# Side-chain changes in a minibinder against a Corynebacterium acyl-CoA dehydrogenase family protein

The target is an acyl-CoA dehydrogenase family protein from Corynebacterium, possibly a single domain of it. Its binding site is mostly helical and mixes hydrophobic side chains with polar and charged ones. The binder has 74 residues and meets the site with five strands.

Target sequence: MKIGIMAAFCNGIALRALDLAVAYAESREVWGAPISTHQAISHPLAEVKIDIELARNMTFRAASDFDSGGDCGASANYSKFAAARAAVKSVDRAIQTHGGNGFVKDYRVSELFWPARLFRTAPVSEEMILNYVANNILGMSRSY

Starting binder sequence: HPRRELTYIVEIEGNTISSTVTIIYTEEKTGEEVVIIMRGSMIFEEDSVTINFSYRRNGRLTEAFTIILRRRHQ

This is the structural model for those sequences.
Amino acid sequence: MKIGIMAAFCNGIALRALDLAVAYAESREVWGAPISTHQAISHPLAEVKIDIELARNMTFRAASDFDSGGDCGASANYSKFAAARAAVKSVDRAIQTHGGNGFVKDYRVSELFWPARLFRTAPVSEEMILNYVANNILGMSRSY
Amino acid sequence: HPRRELTYIVEIEGNTISSTVTIIYTEEKTGEEVVIIMRGSMIFEEDSVTINFSYRRNGRLTEAFTIILRRRHQ
Repeated sequence: MKIGIMAAFCNGIALRALDLAVAYAESREVWGAPISTHQAISHPLAEVKIDIELARNMTFRAASDFDSGGDCGASANYSKFAAARAAVKSVDRAIQTHGGNGFVKDYRVSELFWPARLFRTAPVSEEMILNYVANNILGMSRSY
Repeated sequence: HPRRELTYIVEIEGNTISSTVTIIYTEEKTGEEVVIIMRGSMIFEEDSVTINFSYRRNGRLTEAFTIILRRRHQ
């Protein structure tokens, strides 16, 4: 379950970054309307939300599997892969929403980037998760 | 299926980022209310990052661990 707990942390980072981005997009006006009214802003944020919800559901499954005494290895690894990617995507999009096109910079959003990015690399890298899935779930031979 | 409640709180204080995730559901087989609390913190220092995690079920600590990532200088 250690991997699943890390996934929960990543989900938290992703949601925080998304909330900041949505709040900014609703409050910042250009040409007399909030920038959130532009699909170039709203659609990427909506896509991030979908990614987060999918990752959160897998995190819940990993916690439920662990709590029932079952094997949570697959669900925890799936959760961490999805959550870490969603976190980086969310923070990156949030930074773009705040600073892209000459809007005011927000230091509080950028502070989330390095924590989010770290979880894709350590302590369990994205590549290690992919190897787990390929070898242990799909039964493929180890690669070099 | 079973109703669940998910709460994600992330706080940034100085060099520390912390998270609390709360999951609440009713176990179908027993009718028991289950409250899971997952806590994490990342403490960024000059040469290291310390990451603490805990998992509690109905107030009982069932898993906790610390990961230290160190930068090599020499």

All structures and binding effects described here are computed predictions, not measurements. Each round makes a change to the incumbent, the best design so far, and ranks the variant against it.

## Round 1: V34R

Binder Val34, on strand 3, only grazes target Asp67. Applied to this binder, V34R is predicted to benefit binding, and the variant becomes the incumbent.

Arg34 also makes only marginal contact with Asp67, but binder Tyr55 gains a hydrogen bond to that aspartate. Binder Thr62 and Phe65 now meet target Phe66 and Met6, respectively. A positive charge near the carboxylate may help, as may these added contacts.

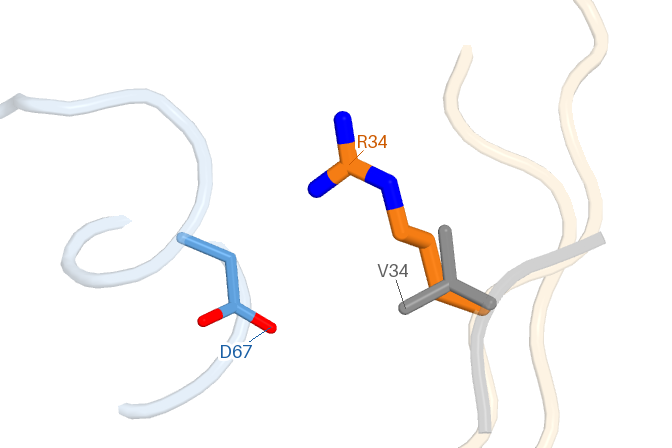
V34R is shown beside target Asp67, with the old side chain in gray, the new one in orange and the target in blue. These views use one predicted model apiece and draw its polar contacts as dashes; the description keeps to bonds found in a majority of the models.

## Round 2: M42L

Binder Met42, on strand 3, lies against a hydrophobic patch of target Phe9, Pro115, Leu118 and Phe119. The M42L variant's predicted binding parallels that of the incumbent, which stays.

Leucine reaches the same residues, although binder Ile17 loses contact with target Ile13. The patch appears to accept either of these similarly sized nonpolar side chains.

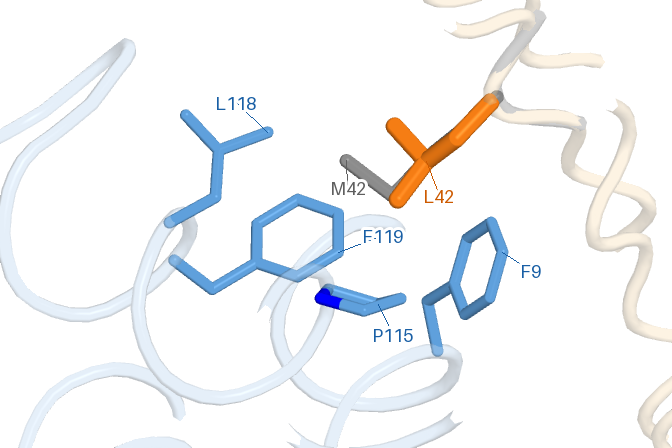
M42L is shown with target Phe9, Pro115, Leu118 and Phe119.

## Round 3: I51L

Binder Ile51, on strand 4, has no consistent contact with the target. When the binder is modified through I51L, its predicted affinity rises, and the change is carried forward with V34R.

Leu51 rests against target Pro123. Binder Arg34 gains a hydrogen bond to the backbone of target Asp67, while binder Ile36 loses contact with that residue. Moving the side-chain branch outward probably lets leucine reach a proline ring that isoleucine misses.

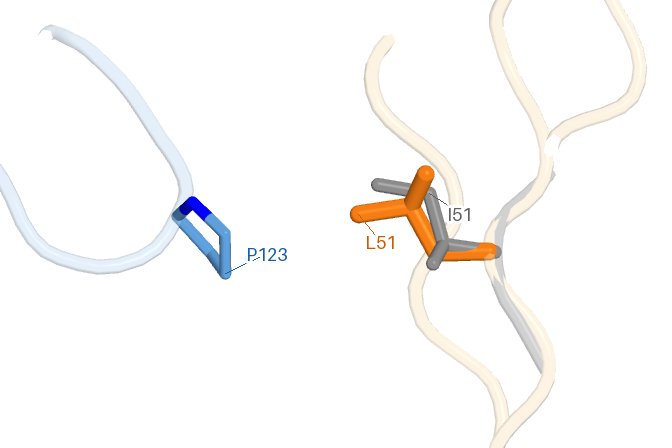
I51L is shown with target Pro123.

## Round 4: Y25I

Binder Tyr25, on strand 2, lies against target Phe60 and hydrogen-bonds to target Asp67. Against the incumbent, Y25I is predicted to leave a poorer binder, and it is dropped.

Ile25 holds no stable target contact, and binder Tyr55 loses its hydrogen bond to Asp67. Binder Arg34 trades its bond to the Asp67 backbone for a salt bridge, and binder Ile36 and Leu51 add packing, but these do not compensate. Isoleucine likely lacks the reach and broad ring needed to cover Phe60.

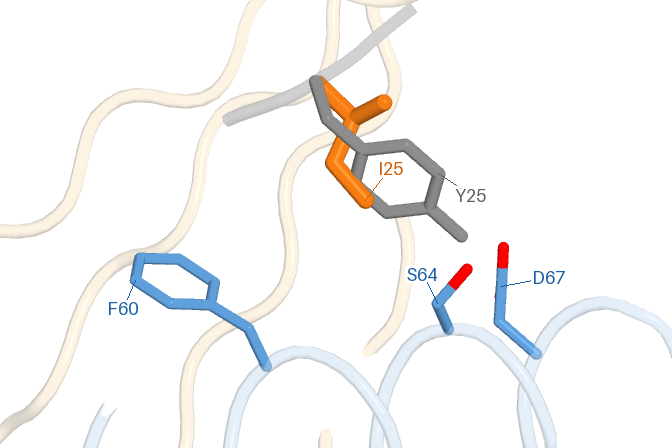
Y25I is shown with target Phe60, Ser64 and Asp67.

## Round 5: E63S

Binder Glu63, on strand 5, rests against target Phe66. Carrying E63S, the binder is essentially unchanged in predicted binding, so the incumbent remains.

Serine makes no lasting target contact. Binder Ile36 and Val49 pick up target Asp67 and Leu118, respectively, while binder Tyr25 loses its hydrogen bond to Asp67 and binder Phe53 leaves target Phe9. Either the Glu63 contact contributes little or these shifts offset its loss.

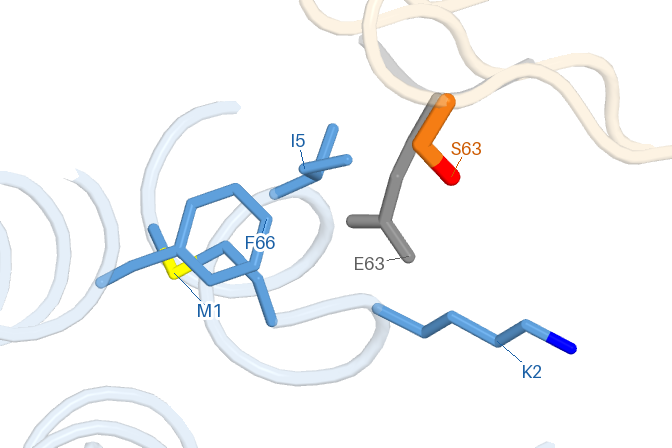
E63S is shown with target Met1, Lys2, Ile5 and Phe66.

## Round 6: Y25H

Y25H puts a smaller ring in place of binder Tyr25, which spans target Phe60 and Asp67. In this binder, the change is predicted to be detrimental to binding, and tyrosine is retained.

His25 only brushes Phe60 and makes no bond to Asp67. Binder Arg34 loses its bond to the Asp67 backbone, though binder Leu51 gains target Phe119. Since round 5 loses the tyrosine's hydrogen bond at no evident cost, reduced packing against Phe60 is the likelier problem for both histidine and isoleucine.

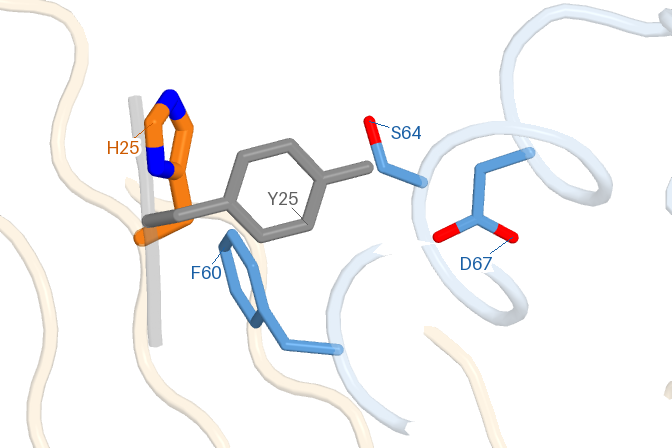
Y25H is shown with target Phe60, Ser64 and Asp67.

## Round 7: V21T

Binder Val21, on strand 2, sits against target Ala8. The V21T variant outperforms the incumbent in predicted binding, and the change joins V34R and I51L.

Threonine keeps the Ala8 contact, and binder Phe53 loses contact with target Phe9. The new side chain resembles valine in shape, with a hydroxyl replacing a methyl group, but forms no hydrogen bond to the target. The contacts do not explain the gain.

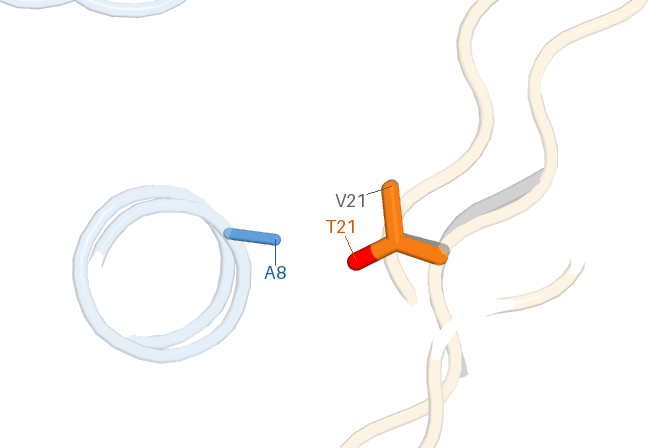
V21T is shown with target Ala8.

## Round 8: Y8L

Binder Tyr8, on strand 1, covers target Ala8, Asn11, Gly12, Leu15 and Arg56, and hydrogen-bonds to Asn11. With the binder modified through Y8L, its computed affinity falls, and the change is set aside.

Leucine sustains none of these contacts, although binder Phe53 regains target Phe9. The small Ala8 and Gly12 probably leave a shallow surface on the target helix that suits a flat, polar ring better than a branched aliphatic group.

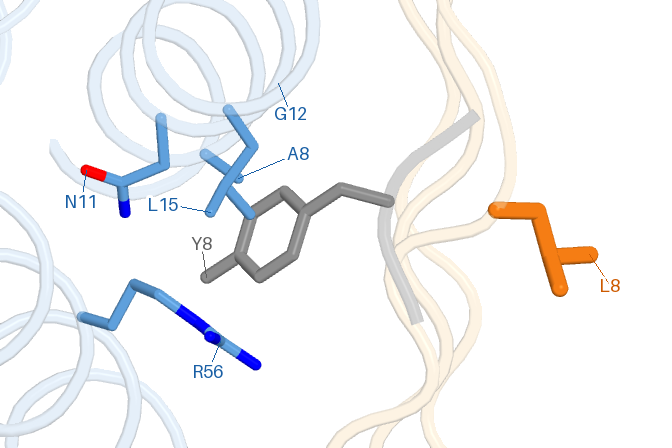
Y8L is shown with target Ala8, Asn11, Gly12, Leu15 and Arg56.

## Round 9: E63K

E63K reverses the charge of binder Glu63, which contacts target Phe66. Against the incumbent, the change is predicted to leave binding about the same, and it is not adopted.

Lysine also lies against Phe66, and no other contacts shift. Charge seems to matter little at this position.

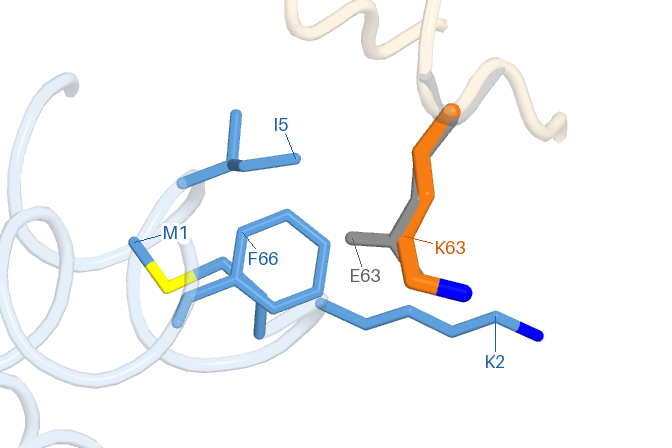
E63K is shown with target Met1, Lys2, Ile5 and Phe66.

## Round 10: R57H

Binder Arg57, on strand 4, touches target Asp67 but forms no salt bridge to it in the incumbent. Carrying R57H, the binder is comparable in modelled binding, and arginine stays.

Histidine preserves the Asp67 contact. Binder Arg34 moves its hydrogen bond from the Asp67 backbone to target Ser68, and binder Thr62 leaves target Phe66. A full positive charge at position 57 appears dispensable, perhaps because Arg34 also lies near the aspartate.

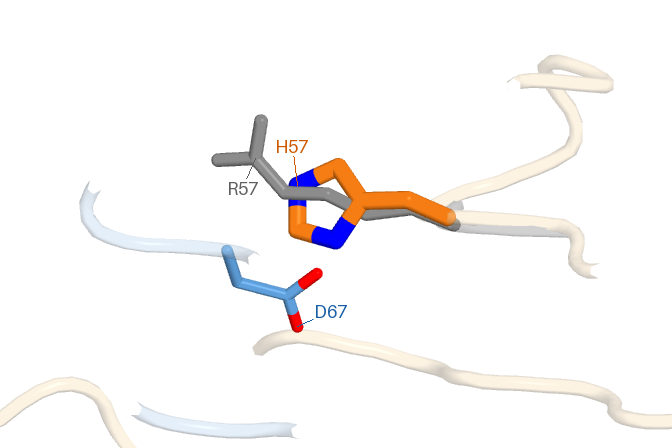
R57H is shown with target Asp67.

## Round 11: G40K

Binder Gly40, on strand 3, makes glancing contact with target Phe9. Applied to this binder, G40K is predicted to be severely detrimental to binding, and it is rejected.

The variant cannot be placed reliably on the target, so its contacts are unknown. Glycine plausibly lets the sheet approach the helix closely, whereas lysine would force bulk and charge into a tight, nonpolar space.

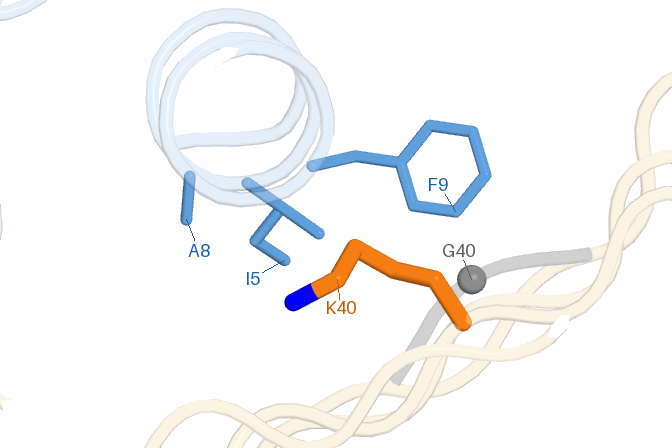
G40K is shown with target Ile5, Ala8 and Phe9.

## Round 12: S41T

Binder Ser41, next along strand 3, only skims target Phe9. The S41T variant's predicted binding is level with that of the incumbent, which is kept.

Threonine's contact is just as faint, and binder Thr62 loses target Phe66. Because side chains alternate between the faces of a strand, the added methyl group probably points away from the interface.

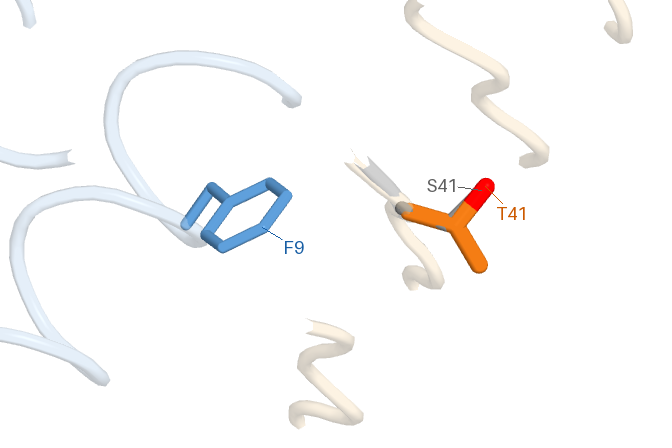
S41T is shown with target Phe9.

## Round 13: E63Q

E63Q removes the charge of binder Glu63, beside target Phe66, while preserving its length. With this change, predicted affinity holds steady, and the incumbent stands.

Glutamine contacts target Met1 and Phe66 and hydrogen-bonds to the backbone of target Lys2. Binder Tyr55 gains target Ala63, while binder Thr62 loses Phe66. The similar results for serine, lysine and glutamine suggest a peripheral position, where a new hydrogen bond may merely replace one to water.

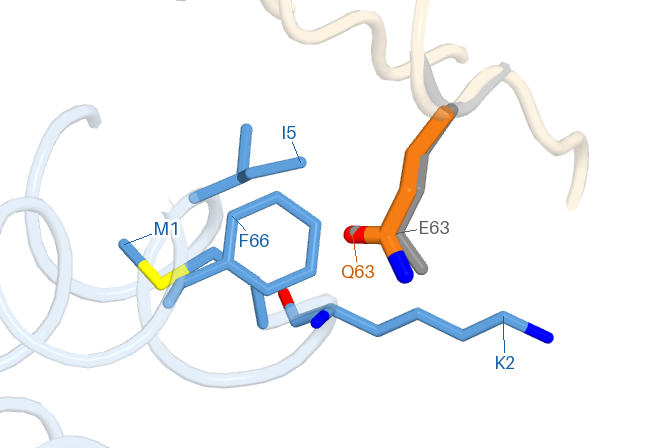
E63Q is shown with target Met1, Lys2, Ile5 and Phe66.

## Round 14: R57T

R57T puts a short, neutral side chain in place of binder Arg57, which lies against target Asp67. Relative to the incumbent, it is predicted to leave an equivalent binder and is not carried forward.

Thr57 touches Asp67 and hydrogen-bonds to it, while binder Tyr25 and Arg34 lose their bonds to that residue. Arg34 bonds to target Ser68 instead, binder Ile36 and Tyr55 engage target Ala63, and binder Thr62 leaves target Phe66. This polar network seems able to exchange partners with little net effect.

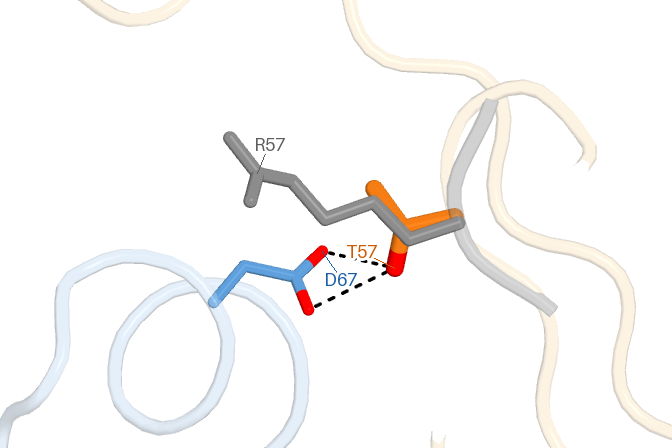
R57T is shown with target Asp67.

## Round 15: Y8H

Y8H replaces binder Tyr8, which bonds to target Asn11 and also covers target Ala8, Gly12, Leu15 and Arg56. Carrying this change, the binder is about equal to the incumbent in predicted binding, and tyrosine remains.

Histidine keeps the packing except at target Ala8 and hydrogen-bonds to Arg56 instead of Asn11. Binder Met38 gains target Met1. The contrast with leucine suggests that a flat ring capable of hydrogen bonding matters more than the particular bond partner.

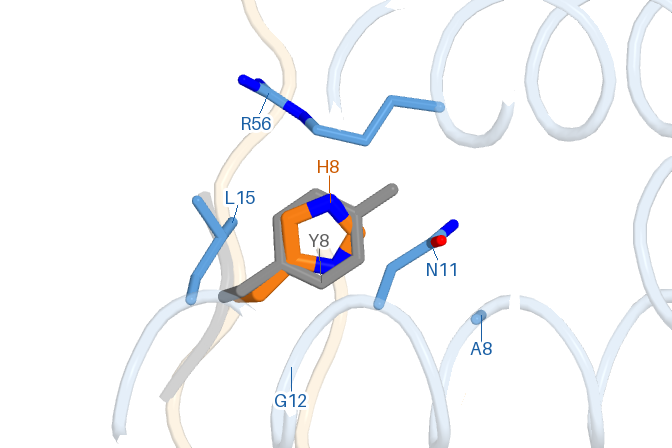
Y8H is shown with target Ala8, Asn11, Gly12, Leu15 and Arg56.

## Round 16: M42L

M42L is now made in a binder that also carries I51L and V21T, where Met42 still contacts target Phe9, Pro115, Leu118 and Phe119. Applied here, it is predicted to be neutral for binding, and methionine stays.

Leucine misses Leu118 this time but keeps the rest of the patch, which appears to be sufficient.

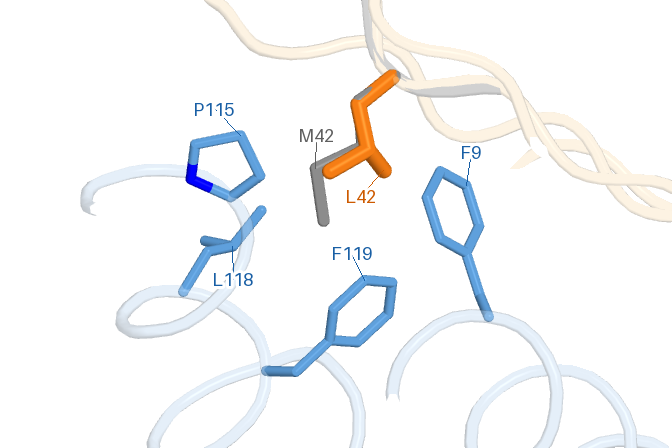
M42L in the later incumbent is shown with target Phe9, Pro115, Leu118 and Phe119.

## The final design

The best design overall carries V21T, V34R and I51L. It is predicted to bind far better than the starting design, and its interface is modelled with confidence.

Final binder sequence: HPRRELTYIVEIEGNTISSTTTIIYTEEKTGEERVIIMRGSMIFEEDSVTLNFSYRRNGRLTEAFTIILRRRHQ

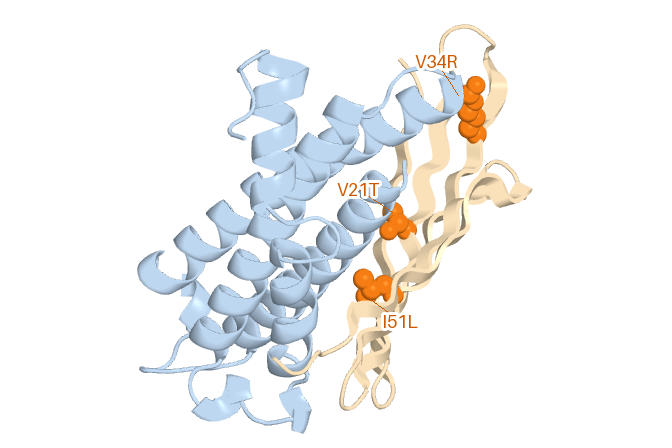
The final complex is shown with the target in pale blue, the binder in pale orange and the side chains from V21T, V34R and I51L as orange spheres.

## What the predictions favor for this target

The predictions favor a sheet that lays nonpolar side chains across the target helices. Binder Met38, Met42 and Phe53 together cover target Ile5, Phe9, Phe119 and their neighbours, although of these only position 42 is varied, and it accepts leucine as well. Leucine is preferred to isoleucine at binder position 51, facing target Pro123, and threonine to valine at position 21, facing target Ala8.

Aromatic rings at binder positions 8 and 25 appear to anchor the interface. Position 8 takes tyrosine or histidine over target Gly12, whereas position 25 favors tyrosine against target Phe60. Near target Asp67, arginine is preferred to valine at binder position 34. Binder positions 41, 57 and 63 tolerate the polar alternatives tried, without predicted gain.

The predictions argue against leucine at binder position 8, isoleucine or histidine at 25 and, most strongly, lysine at 40, where glycine probably leaves the room needed for close approach to target Phe9.